# Substitutions in an antibody Fv directed at a Dam-replacing domain protein

The starting design was an antibody Fv set against a mostly helical face of a bacterial Dam-replacing domain protein.

Target sequence: MLACEKTGRDSPSLRGWTVDVLNAVRRLGKSRFSLQELYESEEDLKALHPQNQNVRAKIRQQLQILRDLGLLDFISPGEYSVRN

Starting design: VH: EVQLQESGPSLVKPSQTLSLTCSVTGDSITDDYWSWIRKFPGNKLEYMGYIILIDYTQYHPSLKSRISITRDTSKNQYYLQLNSVTTEDTATYYCARGPPAYWGQGTSVTVSS VL: DIVLTQSPATLSVTPGDSVSLSCRASQSVLNELHWYQQKSHESPRLLIKYISTLDSGIPSRFSGSGSGTDFTLSINSVETEDFGMYFCQQDASRLRTFGGGTKLEIK

Predicted structure:
Amino acid sequence: MLACEKTGRDSPSLRGWTVDVLNAVRRLGKSRFSLQELYESEEDLKALHPQNQNVRAKIRQQLQILRDLGLLDFISPGEYSVRN
Amino acid sequence: EVQLQESGPSLVKPSQTLSLTCSVTGDSITDDYWSWIRKFPGNKLEYMGYIILIDYTQYHPSLKSRISITRDTSKNQYYLQLNSVTTEDTATYYCARGPPAYWGQGTSVTVSS
Amino acid sequence: DIVLTQSPATLSVTPGDSVSLSCRASQSVLNELHWYQQKSHESPRLLIKYISTLDSGIPSRFSGSGSGTDFTLSINSVETEDFGMYFCQQDASRLRTFGGGTKLEIK
């Protein structure tokens, strides 16, 4: 993963939606997964983020962030591949 | 509920640095894309870049040598800095959450001597 | 870079007409295609996200369709408040790009 030009470092205290969604992806234990499979983690993510009103939309947004960070690829609509 | 408001100068001289602020209310800027987009005369849009978690940024290649996007999470603000402006940088500048983009009000910036 | 080509550049219609606006991508953007409307003196507004999902509060006379490289925004029975600029935008690559826009104007 490319370091941020401004800081050049990962934060040791990184917390929040992106880490929680990444962990949900890792819990699937698959190199390729569907959006519907990831939606099975919706209740767990609601528990971690009780103020969010649209968890599924947030999951889709966070998948885009993970793609841009180089951690997964979008294969086809609703289908993803984990990069290792 | 989430609102974005741009602020900064409306007139900048060539070779100076354009600095804009986006003030965000209604949500925290920690877990989303926070973007700058500009609209040139003639209705052409350019996606300038974004900042996300851990201050990771991506910039339009044509701007990479002179653009900086930063944020201050304690103020819930993020910033555009564009160095060495020319008249070709005259545009309406928008901050936006996303993509898909939810836009601020926009601020018109003219670069002229 | 992914180039989005919108056509026509200008579309002149009478209120009540139904219209379609085209956006074509130089390579596949999967379903990462969004549409915005910008009226005079206003900021752009998200109309449709991910090809066909209307954003909250957008009237049902707007719809989107297409796949891969060929996308359409349709307006069933244009109303006077619909005149303005329409832009497509792709989110399939790190470098996001916009189409050149279609101006919808009164005939």

Every structure and binding outcome described here was computed, not measured. H: and L: mark the antibody's heavy and light chains, each numbered sequentially; unprefixed residues belong to the target.

H:Y33 lay against Q64 and I65 and hydrogen-bonded to D68, which also formed a salt bridge with L:R96. H:I52 and H:Y56 covered L69, while H:D31 and H:L53 rested on W17 and T18. CDR-L1 reached F74 and P77, and L:E32 and L:D91 hydrogen-bonded to Q64. Each mutant was compared with the template, the best design up to that point.

## L:N31E

The CDR-L1 substitution L:N31E improved predicted binding. Asparagine had rested against P77; glutamate kept that contact and added a salt bridge with R60. The new charge pair probably explained the gain, although L:D91 lost its bridge to R67. This mutant became the template.

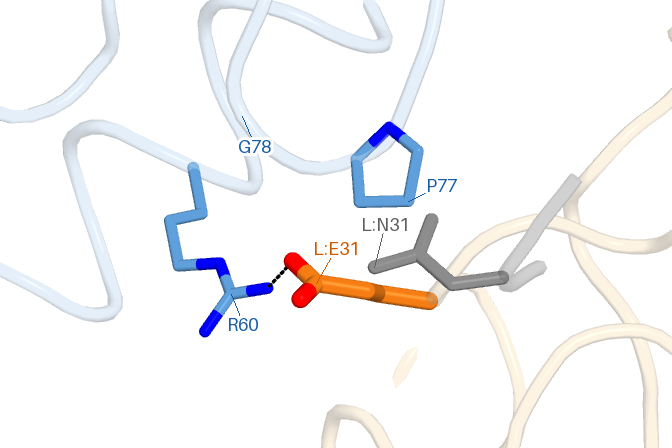
L:N31E beside R60, P77 and G78, with the old side chain gray, the new one orange and target residues blue. Only one of the repeated predictions is pictured each time, with dashes for its possible hydrogen bonds; the text counts only contacts that most of the models share.

## L:E31D

Shortening that side chain with L:E31D left predicted binding unchanged. Aspartate still reached R60 and P77, suggesting that charge mattered more than length. The template kept glutamate.

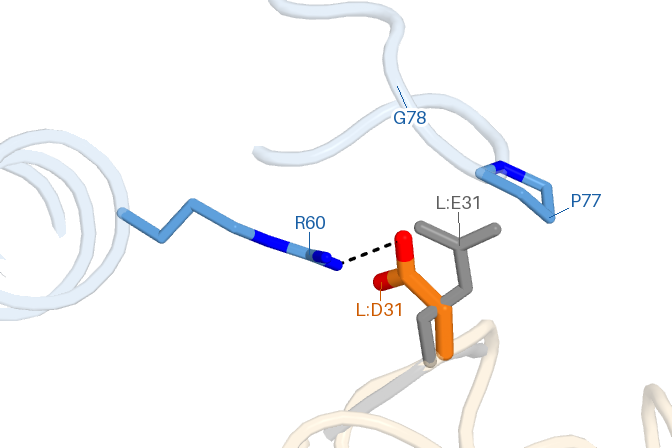
L:E31D near R60, P77 and G78.

## H:D31R and H:P100Y

Together, H:D31R in CDR-H1 and H:P100Y in CDR-H3 reduced predicted binding. Aspartate had fitted against G16 and W17 and hydrogen-bonded to W17 and Q62, whereas proline had only grazed Q64. Neither replacement held a contact. Losing the aspartate's interactions was a plausible cause, but the pair could not be separated, and both were discarded.

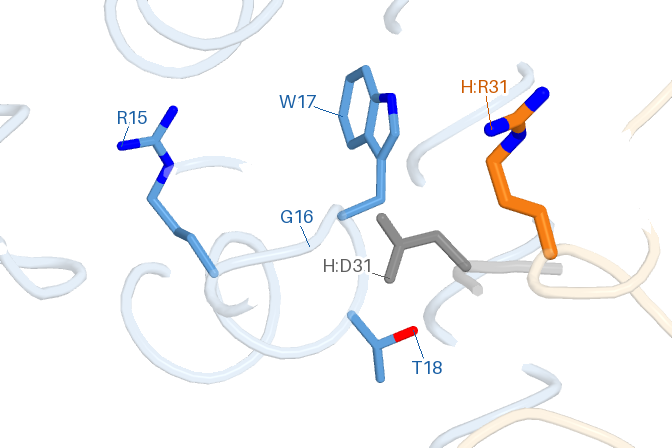
H:D31R with R15, G16, W17 and T18.

## H:I54G

Predicted binding was unchanged by H:I54G in CDR-H2. Neither residue touched the target consistently, so removing the side chain apparently cost little. Isoleucine stayed.

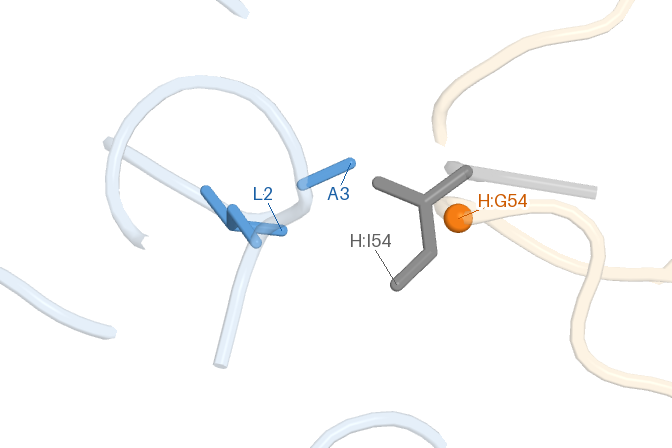
H:I54G with target residues L2 and A3.

## H:Y50K

With H:Y50K, also in CDR-H2, predicted binding was greatly reduced. Tyrosine had both leaned on D68 and hydrogen-bonded to it. Lysine offered a salt bridge instead, but contacts with G16 and Q61 disappeared elsewhere. A flexible, charged chain may have filled this space less well than a ring. The mutant was dropped.

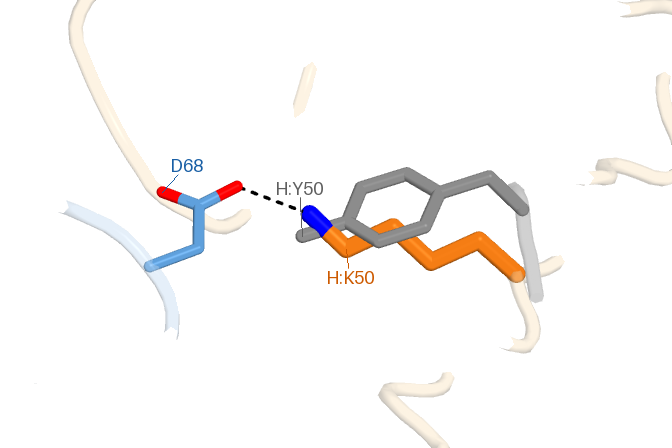
H:Y50K beside D68.

## H:D31R and L:E32D

Combining H:D31R with L:E32D in CDR-L1 sharply reduced predicted binding. Arginine merely brushed S13, giving up the contacts around W17. The shorter light-chain acid kept its hydrogen bond to Q64 and gained a bridge to R60, but left F74. Both mutants carrying H:D31R had fared poorly, implicating it without isolating it. Neither substitution was kept.

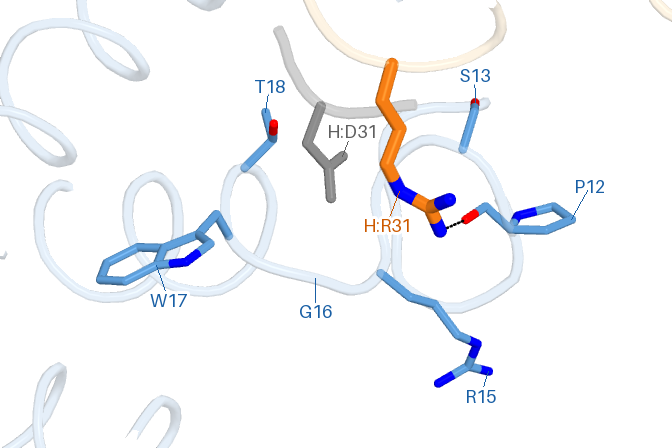
H:D31R with P12, S13, R15, G16, W17 and T18.

## H:Y50H and H:Y56K

The CDR-H2 pair H:Y50H and H:Y56K left predicted binding unchanged. Both tyrosines had hydrogen-bonded to D68, and H:Y56 had also covered L69; their replacements made only glancing contact. H:L53 moved onto L69, perhaps compensating. Those hydrogen bonds therefore seemed dispensable, and histidine's tolerance fitted a preference for a ring at H:50. The template stood.

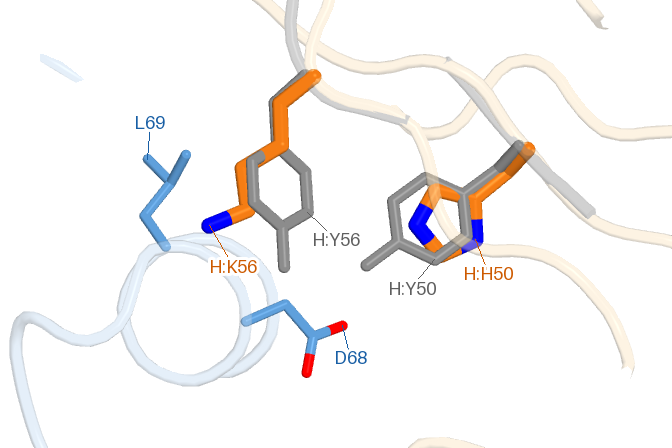
H:Y50H and H:Y56K near D68 and L69.

## H:D32G and H:L53V

Predicted binding improved with H:D32G in CDR-H1 and H:L53V in CDR-H2. Glycine surrendered aspartate's salt bridge with K58 and hydrogen bond to Q61, while valine maintained leucine's contact with T18. H:D31 took over the K58 bridge, and H:I52 settled against I65. Smaller side chains may have let the loops fit better, though neither could be credited alone. Both entered the template.

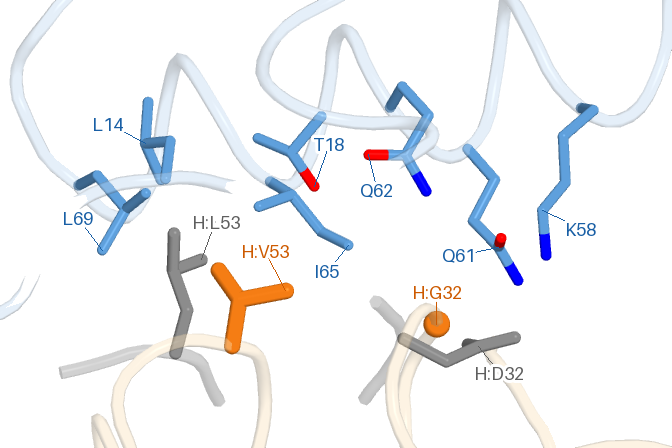
H:D32G and H:L53V with L14, T18, K58, Q61, Q62, I65 and L69.

## H:G32E

Returning an acid to CDR-H1 through H:G32E reduced predicted binding. Glycine had lightly touched Q61, Q62 and I65. Glutamate paired with K58, but H:D31 lost its own bridge to that lysine, so the extra bulk seemingly bought only an exchange of partners. Glycine was retained.

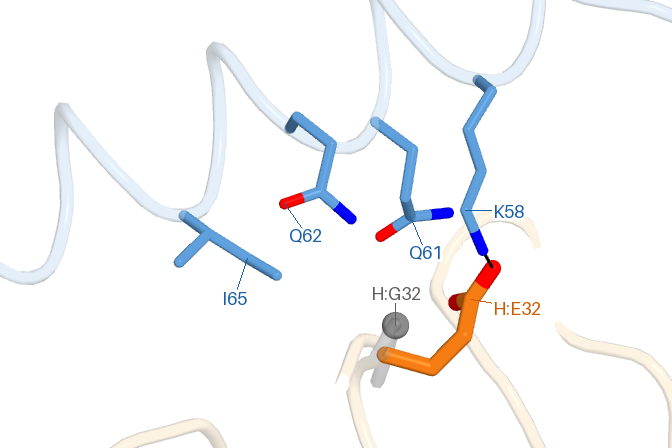
H:G32E with K58, Q61, Q62 and I65.

## H:G32A and L:Y50D

Pairing H:G32A with L:Y50D in CDR-L2 left predicted binding unchanged. Alanine, like glycine, skimmed Q61 and I65, consistent with room for a small residue. Aspartate scarcely reached R60, on which tyrosine had rested, and the bridges from L:E31 to R60 and H:D31 to K58 vanished. New hydrogen bonds from H:D31 may have offset these losses. Neither substitution was adopted.

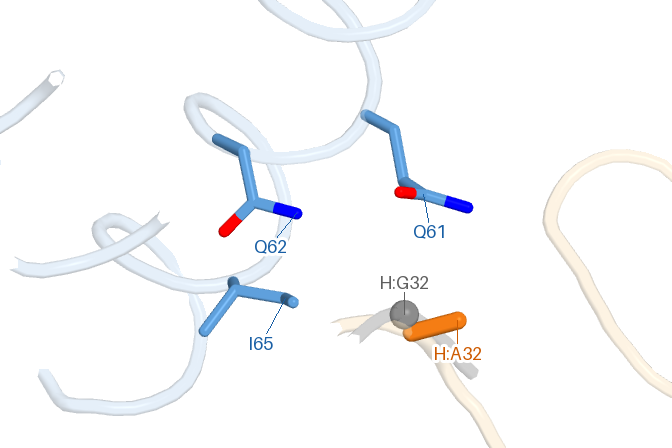
H:G32A near Q61, Q62 and I65.

## H:P100E

The CDR-H3 substitution H:P100E improved predicted binding. Neither proline nor glutamate made a lasting contact, so the contacts did not explain the gain. Altered loop flexibility or distant attraction to the target's basic residues were possibilities only. The mutant became the template.

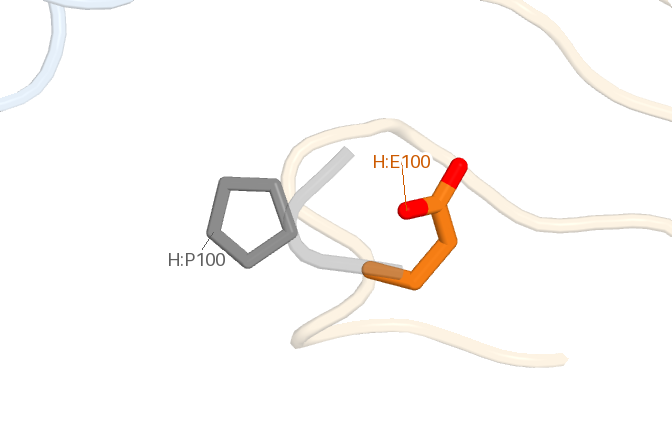
H:P100E, with no target residue close enough to be drawn.

## L:A92G

In CDR-L3, L:A92G left predicted binding unchanged. Alanine's backbone had hydrogen-bonded to R67. Glycine hardly touched it, but the backbone of L:S93 supplied a replacement bond, which probably preserved the fit. Alanine stayed.

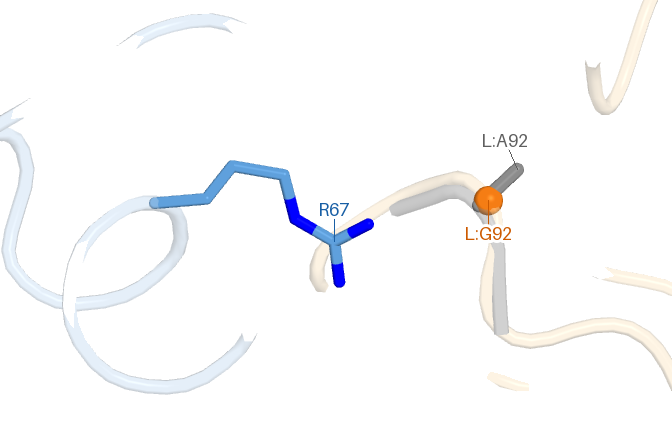
L:A92G beside R67.

## H:Y56P

Predicted binding was greatly reduced by H:Y56P in CDR-H2. Tyrosine's contacts with D68 and L69 were lost, and H:V53 left T18. Since lysine had been tolerated here with little contact, albeit in a double mutant, proline's constrained backbone had probably disturbed the loop. The mutant was discarded.

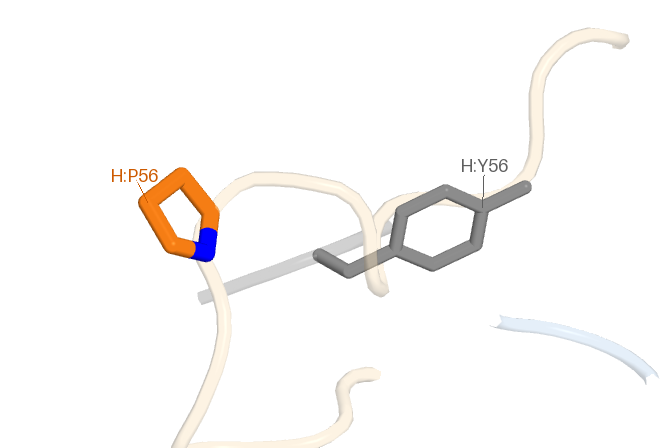
H:Y56P, with the old binder laid onto the new pose and no target residue close enough to be drawn.

## H:Y56F

At the same position, H:Y56F left predicted binding unchanged. Phenylalanine still covered L69 but lacked the hydroxyl that had bonded to the D68 backbone, again suggesting that this bond contributed little. The template kept tyrosine.

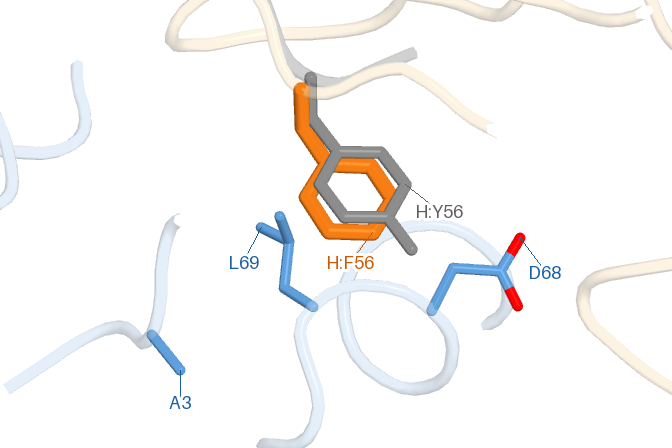
H:Y56F with A3, D68 and L69.

## H:P99Q

Predicted binding remained unchanged with H:P99Q in CDR-H3. Proline had lain against Q61, whereas glutamine only brushed Q64. H:Y33 picked up contact with Q61, possibly making up the difference. Proline was retained.

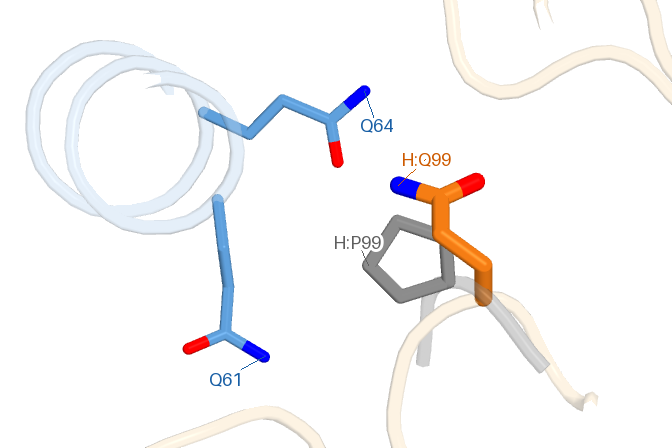
H:P99Q near Q61 and Q64.

## The final design and the target's preferences

The best design carried L:N31E, H:D32G, H:L53V and H:P100E. Its predicted binding was greatly improved over the start, and its interface was modelled with confidence.

Final design: VH: EVQLQESGPSLVKPSQTLSLTCSVTGDSITDGYWSWIRKFPGNKLEYMGYIIVIDYTQYHPSLKSRISITRDTSKNQYYLQLNSVTTEDTATYYCARGPEAYWGQGTSVTVSS VL: DIVLTQSPATLSVTPGDSVSLSCRASQSVLEELHWYQQKSHESPRLLIKYISTLDSGIPSRFSGSGSGTDFTLSINSVETEDFGMYFCQQDASRLRTFGGGTKLEIK

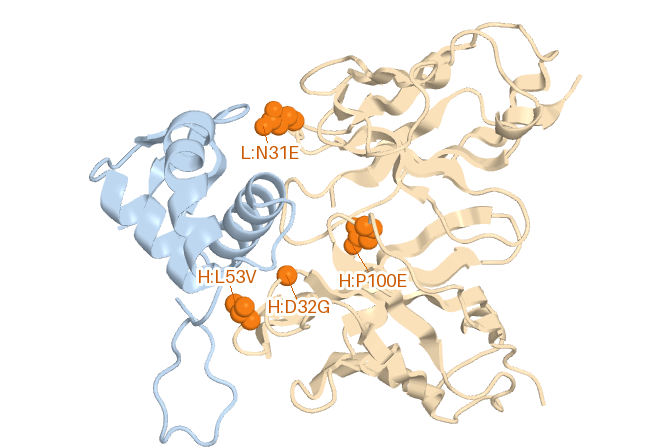
The final complex, with the target pale blue, the binder pale orange and side chains that differ from the start as orange spheres.

The modelled interface centred on the helix from R60 to L69. H:Y33, H:Y50, L:R94 and L:R96 surrounded D68, L:E32 and L:D91 hydrogen-bonded to Q64, and H:I52 covered I65 and L69. Several of these binder residues were never varied, so their importance was inferred from contacts alone.

The predictions favored an acid of either length at L:31 facing R60, aspartate at H:31 beside W17, a small residue at H:32, and a ring at H:50. Valine suited H:53 against L14 and T18, though it was tested only alongside glycine at H:32. Either tyrosine or phenylalanine served at H:56, and glutamate was favored at H:100 for reasons that remained unclear.

They disfavored lysine at H:50, proline at H:56, glutamate at H:32 and, less certainly, arginine at H:31. A new salt bridge appeared useful when it added to the existing fit, but not when it displaced packing or took over a neighbour's partner.